# Nanobody variants against methylenetetrahydrofolate reductase

The target was methylenetetrahydrofolate reductase from Enterobacterales.

Target sequence: MNGISFEINAVSENNNGVELLKSLVEFTETLNPLFYTVNTEIGMMPQAATFDTCMVLKQYTGKKIIPHIAINNKDECELDCILSRYINAGISSLFLIRGDKHIPGAEKSFNYAIDLIRYCRENFREAEIRAAIYPDFHKETVSPAEERYWIKEKAGFGIREFICQFCLNSDAISHLKQTGGHDIRIVPSLFPLVNFSFIEKFTKANGIGYPSWIRKTISDPSLVSVTDEGIALTRFFIRSALSESGRLHLFTLNNPDLLKKIFSETV

Starting nanobody, numbered sequentially along the chain: QLQLVESGGGLVQAGGSLRLSCTASGSTIKMGWFRQGPGKEREFVAYIDWLSGGTYYADSVKGRFTISRDNAKNTLYLQMNSLKSEDTAVYYCAASGDQFGASIDVWGKGTRVTVSS

This is the structural model for those sequences.
């Protein structure tokens, strides 16, 4: 499947986690993805689970594996050690994010993703860097003009690809695509649409538009299960993103059976 | 605004059990339990990804603690079995709305667990 990248949640390093990753990648490799990302755990969790997950994934794919690296409350020495560990392990493509800013009692060394990007560009010059971006109405978006400013600043450090926070309305990021012009790419992301109660609550909480036609399409929005409707809707958004952008960053939910349902369709 | 309310803390003898609850007033992507013992830094205990249902545990609690959720009540649980004196701490609920998984948006006030020997 051209133009798709997959996000994998970090796992515990027990046998169950390793077997899950193996099963997941055995299937996703049949789709010829562009790369894999491995997200970080919530807040103060050690980066070790993400690193260990990357090391397991390297055994099952030759594709790029791109860890999320968050500032959180780490100082320069801690961040340098983390970056060095990935580079020494052969991981040279990185997804740099600000992370948690609300941990009580911790002192911050870096405050914004740009601070980590600058540090990495100066001290790990061969590393490829990707960054997050937020749609216009998202609670993390200060204003469209400021988001355009930050795109340009990050592009000045050599960032060419931005992964956008989930949204169901492509117009919410259209101005960001214009700012990028020819040199950068804005990659939409998607959760599989198989938990409608969560998606509705998530979009409301984050100020993300939830198109009314989706509500009219769904037989029972209270269901928390994989349905033919959810699979069909997920396929629709995958096709739409690939048609409009040529790219999609798809969350696996660490569920190989779900992905098999989404991608095993014959027309 | 998202608010988190913990309950279920108390005094228990070593080897005993407690169940903590955390009710969220809004939608979250990831929720977890953290704890802070006397004179120690706050540390991770357990976490659940709301979408995938994936769970993670600190090594110190694996096999003894179980994290779970009730979607209808928007409530997170921590079942703590085989409690030890080193489990004595204030337990905090935390939630993240960030799909990239790093940010904690809100902390609860905490609930105290005391394990007596």
């Amino acid at each position: 499947m051209n133009g798709i990248s997959f996000e994998i949640n970090a796992v515990s390093e027990n046998n169950n986690g390793v077997e899950l990753l193996k099963s997941l990648v055995e299937f996703t490799e049949t789709l010829n993805p562009l790369f894999y990302t491995v997200n970080t755990e919530i807040g103060m969790m050690p980066q070790a689970a993400t690193f260990d997950t990357c090391m397991v994934l390297k055994q099952y794919t030759g594709k790029k594996i791109i860890p999320h690296i968050a500032i959180n409350n780490k100082d320069e020495c801690e961040l340098d050690c983390i970056l060095s560990r990935y580079i020494n392990a052969g991981i040279s493509s990185l997804f740099l994010i600000r992370g948690d800013k609300h941990i009580p009692g911790a002192e911050k060394s870096f405050n914004y993703a740009i601070d980590l990007i600058r540090y990495c560009r100066e001290n790990f010059r061969e590393a490829e860097i990707r960054a997050a971006i937020y749609p216009d109405f998202h609670k993390e978006t200060v204003s469209p003009a400021e988001e355009r400013y930050w795109i340009k600043e990050k592009a000045g450090f050599g960032i060419r690809e931005f992964i956008c926070q989930f949204c169901l309305n492509s117009d919410a990021i259209s101005h960001l695509k214009q700012t990028g012009g020819h040199d950068i790419r804005i990659v939409p992301s998607l959760f599989p649409l198989v938990n409608f109660s969560f998606i509705e609550k998530f979009t409301k909480a984050n100020g993300i538009g939830y198109p009314s036609w989706i509500r009219k399409t769904i037989s029972d929005p209270s269901l928390v299960s994989v349905t033919d409707e959810g699979i069909a809707l997920t396929r629709f958004f995958i096709r739409s993103a690939l048609s409009e952008s040529g790219r999609l960053h798809l969350f696996t939910l660490n569920n190989p059976d779900l992905l098999k349902k989404i991608f095993s369709e014959t027309v | 605004q998202l608010q988190l309310v913990e309950s279920g803390g108390g005094l228990v003898q070593a080897g005993g059990s407690l169940r903590l609850s955390c009710t969220a007033s809004g939608s979250t992507i990831k929720m977890g339990w953290f704890r802070q013992g006397p004179g120690k830094e706050r540390e991770f205990v357990a976490y659940i990804d709301w979408l995938s249902g994936g769970t993670y545990y600190a090594d110190s609690v694996k096999g003894r603690f179980t994290i779970s959720r009730d979607n209808a009540k928007n409530t997170l649980y921590l079942q703590m079995n085989s409690l030890k004196s080193e489990d004595t701490a204030v337990y905090y609920c935390a939630a993240s709305g960030d799909q990239f998984g790093a940010s904690i948006d809100v902390w609860g006030k905490g609930t105290r667990v005391t394990v007596s020997s």

All structures and outcomes below were predicted by computation, and none was measured in an experiment.

## The target's His68 pocket, Ala10 patch and Gly43 loop

The first mutant changed the nanobody's isoleucine 29 to tyrosine and phenylalanine 100 to tryptophan. Ile29 had rested against target Phe198 and Phe202, while Phe100 had occupied a target pocket that included His68, Phe95 and Ile163. Predicted affinity increased, and this mutant became the current lead. Tyr29 met target Phe191, and Trp100 reached target Tyr134 as well as the old pocket walls. The larger rings may have filled space better, although neither edit was tested alone.

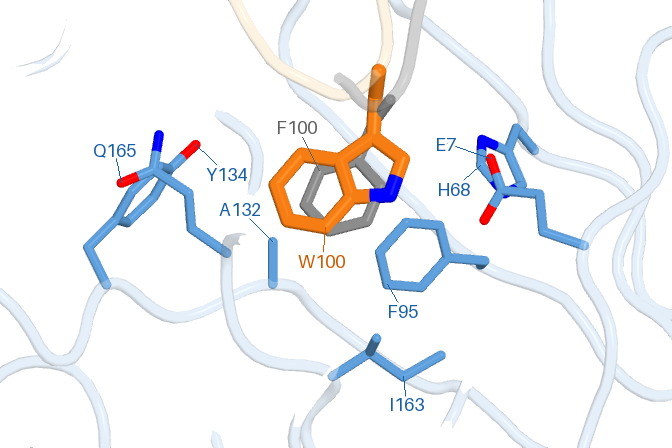
Phenylalanine 100 to tryptophan, with the old side chain in gray, the new one in orange and target residues, including His68, Phe95 and Tyr134, in blue. In every panel, a dashed line is a polar contact in that particular model; some don't hold up in repeat predictions, and the text doesn't count them.

The next edits were tyrosine 29 to glutamate and tyrosine 56 to lysine. Tyr29 had touched target Phe191, and Tyr56 had covered target Ala10 and Val11, hydrogen-bonding to the Ala10 backbone. The result was a large predicted loss. The mutant could not be placed reliably on the target, so its contacts were unknown. Trading two rings for charged chains plausibly removed nonpolar packing.

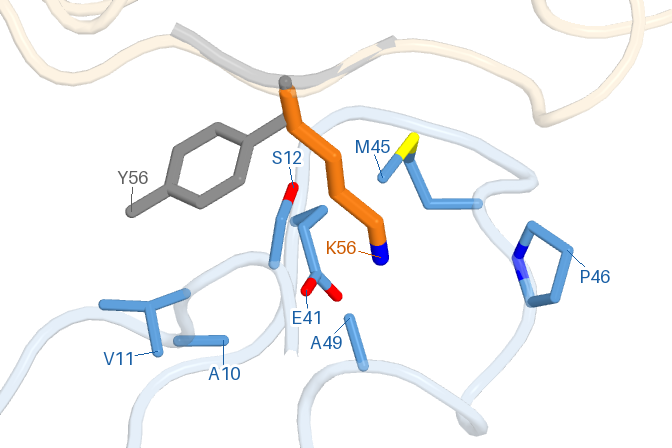
Tyrosine 56 to lysine, laid onto the earlier design's pose near target Ala10, Val11 and Ser12.

Isoleucine 104 to phenylalanine altered a residue lying against target Gly43. This mutant was a far poorer predicted binder, again without a dependable bound structure. A rigid ring may have been too bulky so close to the target backbone.

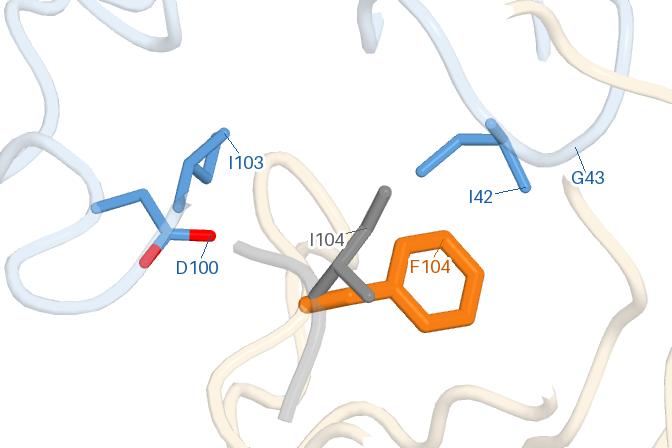
Isoleucine 104 to phenylalanine beside target Ile42, Gly43 and Asp100.

Tyrosine 56 to phenylalanine was paired with glycine 97 to threonine. Tyr56 had hydrogen-bonded to target Ala10, and the Gly97 backbone to target Asn206. A large predicted gain made this the current lead. Phe56 gave up the hydrogen bond but extended its packing to target Ser12 and Ala49. Thr97 kept the backbone bond and added a hydrogen bond to target Lys139. Broader packing, the added polar contact or both could have been responsible.

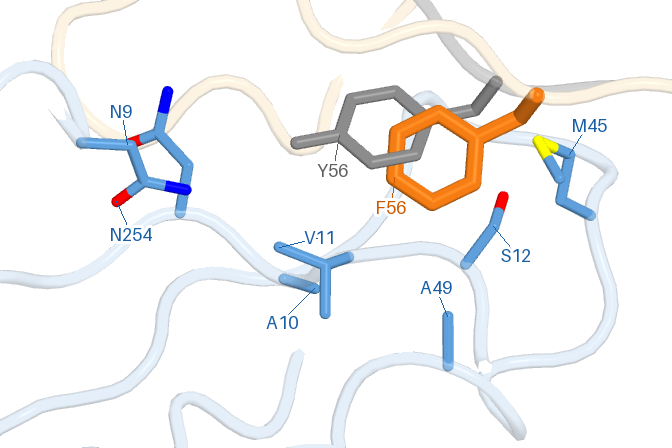
Tyrosine 56 to phenylalanine with target Ala10, Val11, Ser12 and Ala49.

## Polar contacts and packing around target Ile42

Another mutant combined tyrosine 47 to arginine with isoleucine 104 to proline. Tyr47 had lain across target Glu41, Ile42 and Met45. Ile104 had touched target Ile42, Gly43 and Met44, with a backbone hydrogen bond to target Asp100. Predicted affinity decreased sharply. Arg47 formed a salt bridge with Glu41 but lost Met45, and Pro104 retained only Ile42. Proline has no backbone NH to donate, and the salt bridge apparently could not offset the lost contacts.

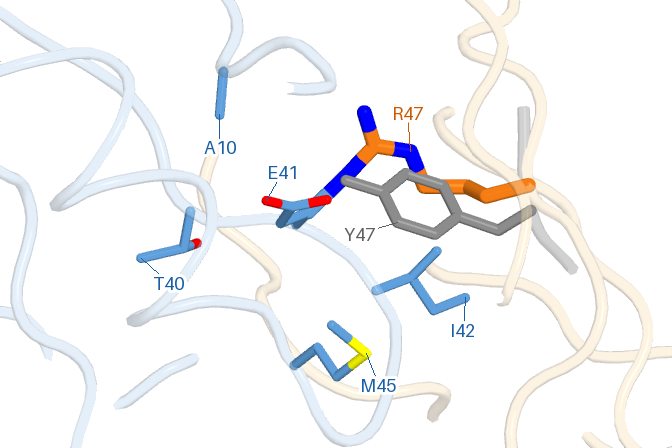
Tyrosine 47 to arginine near target Glu41, Ile42 and Met45.

Tyrosine 29 to arginine came with aspartate 105 to glutamate. In the current lead, Tyr29 had hydrogen-bonded to target Asn9 and Asn39 and touched target Phe191, whereas Asp105 had only grazed target Lys139. Predicted affinity was essentially unchanged, and neither edit was kept. Arg29 preserved the Asn9 bond, and Glu105 made only marginal contact with target Asp100. Arginine's long, hydrogen-bonding side chain may have stood in adequately for tyrosine.

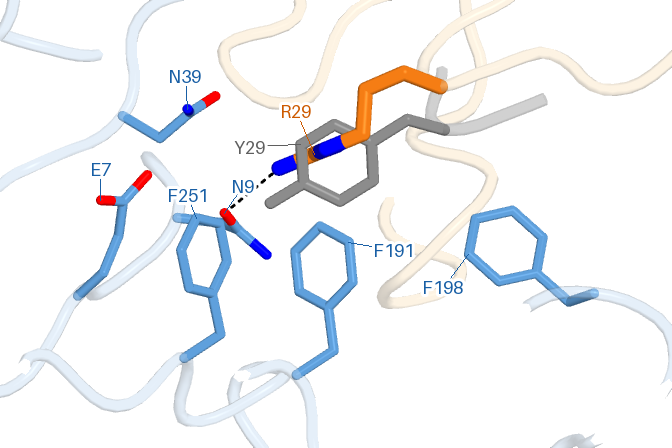
Tyrosine 29 to arginine among target Asn9, Asn39 and Phe191.

Leucine 51 to phenylalanine and serine 103 to aspartate followed. Leu51 had nestled among target Phe191, Asn195, Phe198 and Leu253, and Ser103 against target Gly99 and Asp100. The mutant was a poorer predicted binder. Phe51 kept only Phe198 and Leu253. Asp103 hydrogen-bonded to the Asp100 backbone but brought two negative charges together. Either repulsion or an ill-fitting ring could explain the loss.

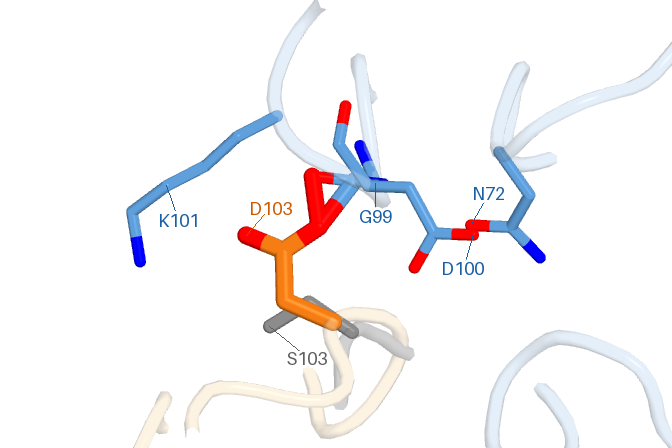
Serine 103 to aspartate beside target Gly99 and Asp100.

Serine 103 to aspartate was also tried with glutamine 99 to arginine. Ser103 had adjoined target Gly99 and Asp100. Gln99 had sat among target Gln165, Phe166, Phe191 and Phe251, hydrogen-bonding to target Ser189 and the Phe166 backbone. The predicted loss was large. Arg99 gained a salt bridge to target Glu7 but lost Phe166 and Phe191, while Asp103 kept serine's neighbors. The site probably suited a neutral amide better, though the accompanying aspartate left the cause uncertain.

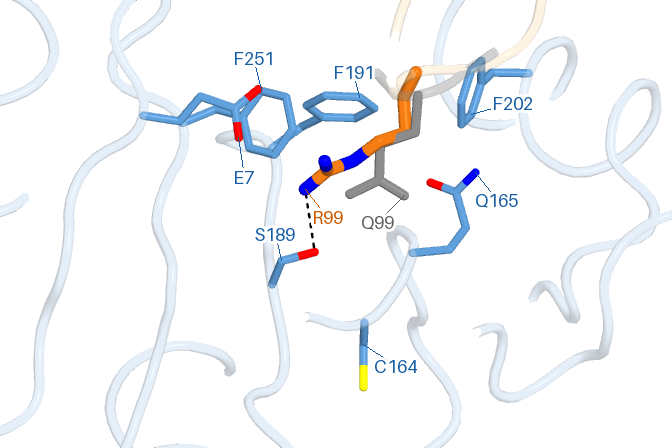
Glutamine 99 to arginine among target Glu7, Gln165, Ser189 and Phe251.

The next mutant changed threonine 28 to lysine and aspartate 49 to serine. Thr28 had scarcely reached target Phe198, while Asp49 had hydrogen-bonded to target Asn9. Predicted affinity decreased. Lys28 remained peripheral, and Ser49 no longer bonded to Asn9, suggesting, without proving, that the shorter side chain at 49 was the costlier edit.

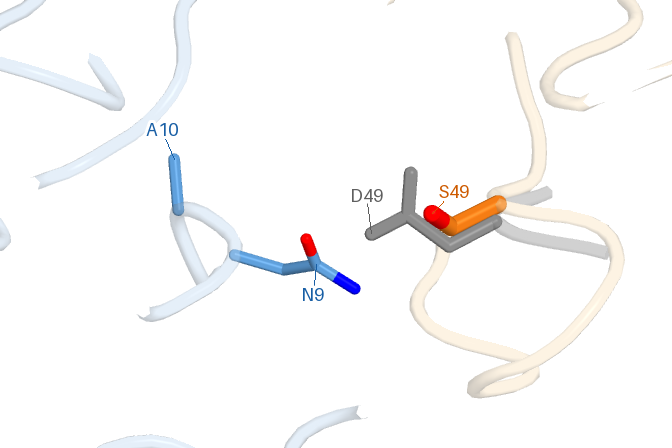
Aspartate 49 to serine beside target Asn9 and Ala10.

Lysine 30 to serine was made alone. Lys30 had leaned on target Ile42 and hydrogen-bonded to target Asn39 and the backbone of target Thr40. A large predicted loss followed. Ser30 made neither bond and hardly reached Ile42. Lysine's length probably mattered twice, supplying a nonpolar stem for packing and carrying its amino group to the acceptors.

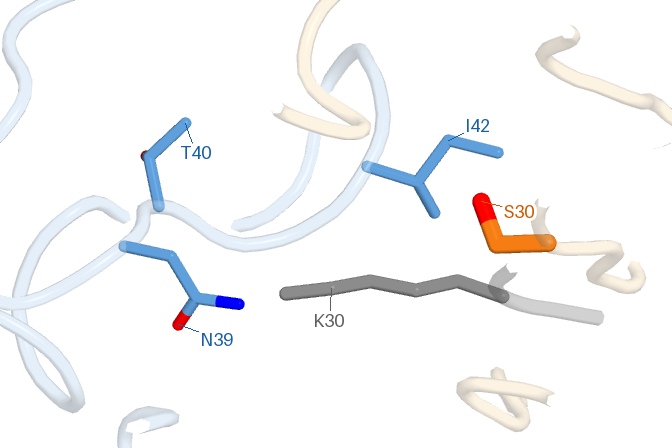
Lysine 30 to serine with target Asn39, Thr40 and Ile42.

Serine 96 to valine altered another neighbor of target Ile42. It gave a poorer predicted binder. Val96 still touched Ile42, so its own contacts did not explain the result. Its branched side chain may have shifted the binder's loop, since Trp100 lost a hydrogen bond to target Tyr134 and Ile104 lost contact with target Met44.

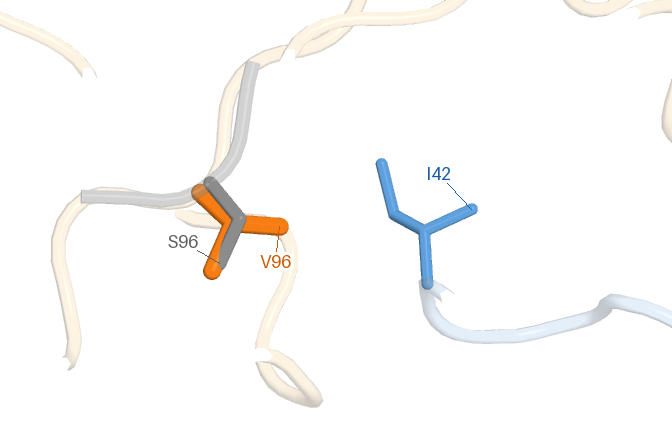
Serine 96 to valine next to target Ile42.

## The target's phenylalanine cluster and the Met45 flank

Threonine 97 to phenylalanine replaced the residue that had hydrogen-bonded to target Lys139 and Asn206. The outcome was a predicted loss. Phe97 kept the backbone bond to Asn206 and reached target Phe202 and Ala205, but the Lys139 bond disappeared, as did the bonds from binder Tyr29 and Lys30 to target Asn39. The added packing seemingly did not repay these polar losses.

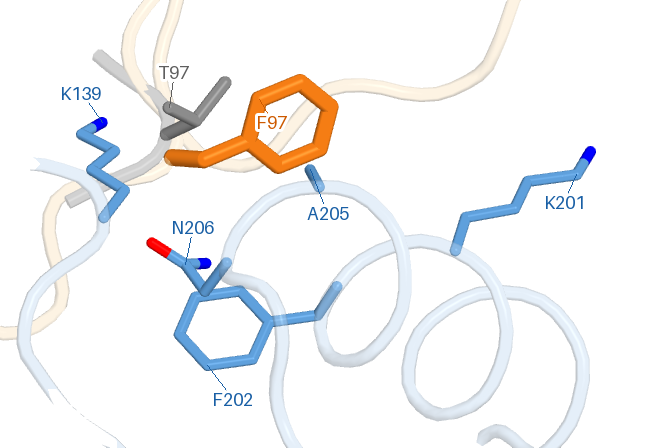
Threonine 97 to phenylalanine near target Lys139, Phe202, Ala205 and Asn206.

Tyrosine 29 to tryptophan revisited the ring that had touched target Phe191 and bonded to target Asn9 and Asn39. This mutant was a better predicted binder and became the current lead. Trp29 made neither hydrogen bond but contacted target Phe191, Phe198, Phe202 and Phe251. At this position, broad aromatic packing probably outweighed the polar contacts it replaced.

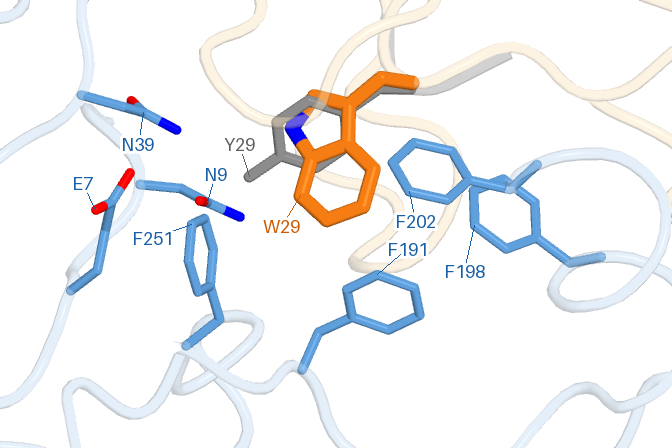
Tyrosine 29 to tryptophan among target Phe191, Phe198, Phe202 and Phe251.

Threonine 28 to valine changed a residue that had just brushed target Phe198. Predicted affinity held about level, and the current lead was retained. Val28 was equally peripheral, which probably explained why exchanging a hydroxyl for a methyl mattered little.

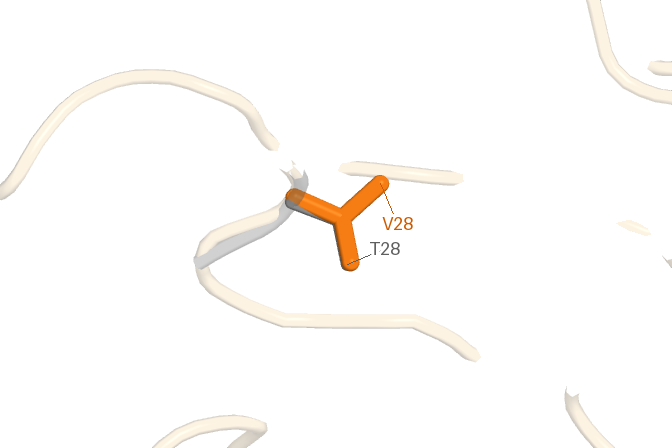
Threonine 28 to valine, with no target residue close enough to be drawn.

Tyrosine 47 to tryptophan was combined with phenylalanine 56 to leucine. Tyr47 had contacted target Glu41, Ile42 and Met45, and Phe56 had covered target Ala10, Val11, Ser12 and Ala49. Predicted affinity decreased. Trp47 kept the same partners, whereas Leu56 lost Ala10, and binder Ser27 also parted from target Phe198. Leucine may have covered the patch less well than a flat ring, but a cost from the bulkier Trp47 could not be excluded.

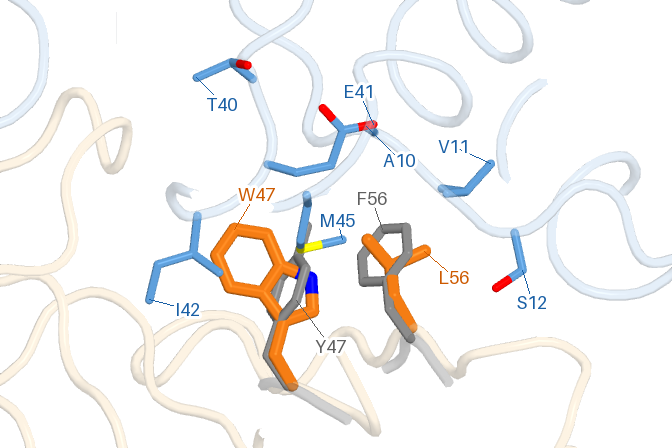
Phenylalanine 56 to leucine and tyrosine 47 to tryptophan, with target Ala10, Val11, Glu41, Ile42 and Met45.

## The interface as a whole

The best design carried Trp29, Phe56, Thr97 and Trp100, and was a far better predicted binder than the starting nanobody.

Final sequence: QLQLVESGGGLVQAGGSLRLSCTASGSTWKMGWFRQGPGKEREFVAYIDWLSGGTFYADSVKGRFTISRDNAKNTLYLQMNSLKSEDTAVYYCAASTDQWGASIDVWGKGTRVTVSS

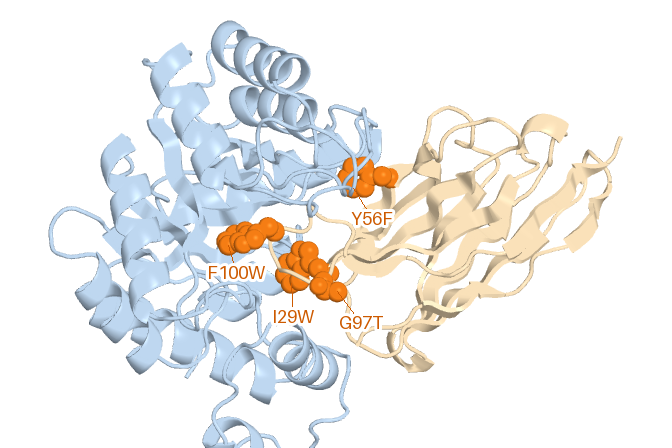
The final complex, with the target in pale blue, the binder in pale orange and side chains that differ from the start as orange spheres.

The predictions favored a binder with aromatic side chains at three sites: Trp29 in the target's phenylalanine cluster, Trp100 in its His68 pocket and Phe56 on its Ala10 patch. Only the benefit of Trp29 was isolated by a single edit. They also favored a long hydrogen-bond donor at binder position 30, small polar residues at 96 and 97, and isoleucine at 104. Paired edits gave less direct support for keeping the binder's aromatic Tyr47, aliphatic Leu51 and hydrogen-bonding Asp49 and Gln99.

The predictions disfavored shortening Lys30 or adding bulk at 96, 97 or 104. More tentatively, they argued against proline at 104, positive charge at 47, 56 or 99, and negative charge at 29 or at 103, next to target Asp100.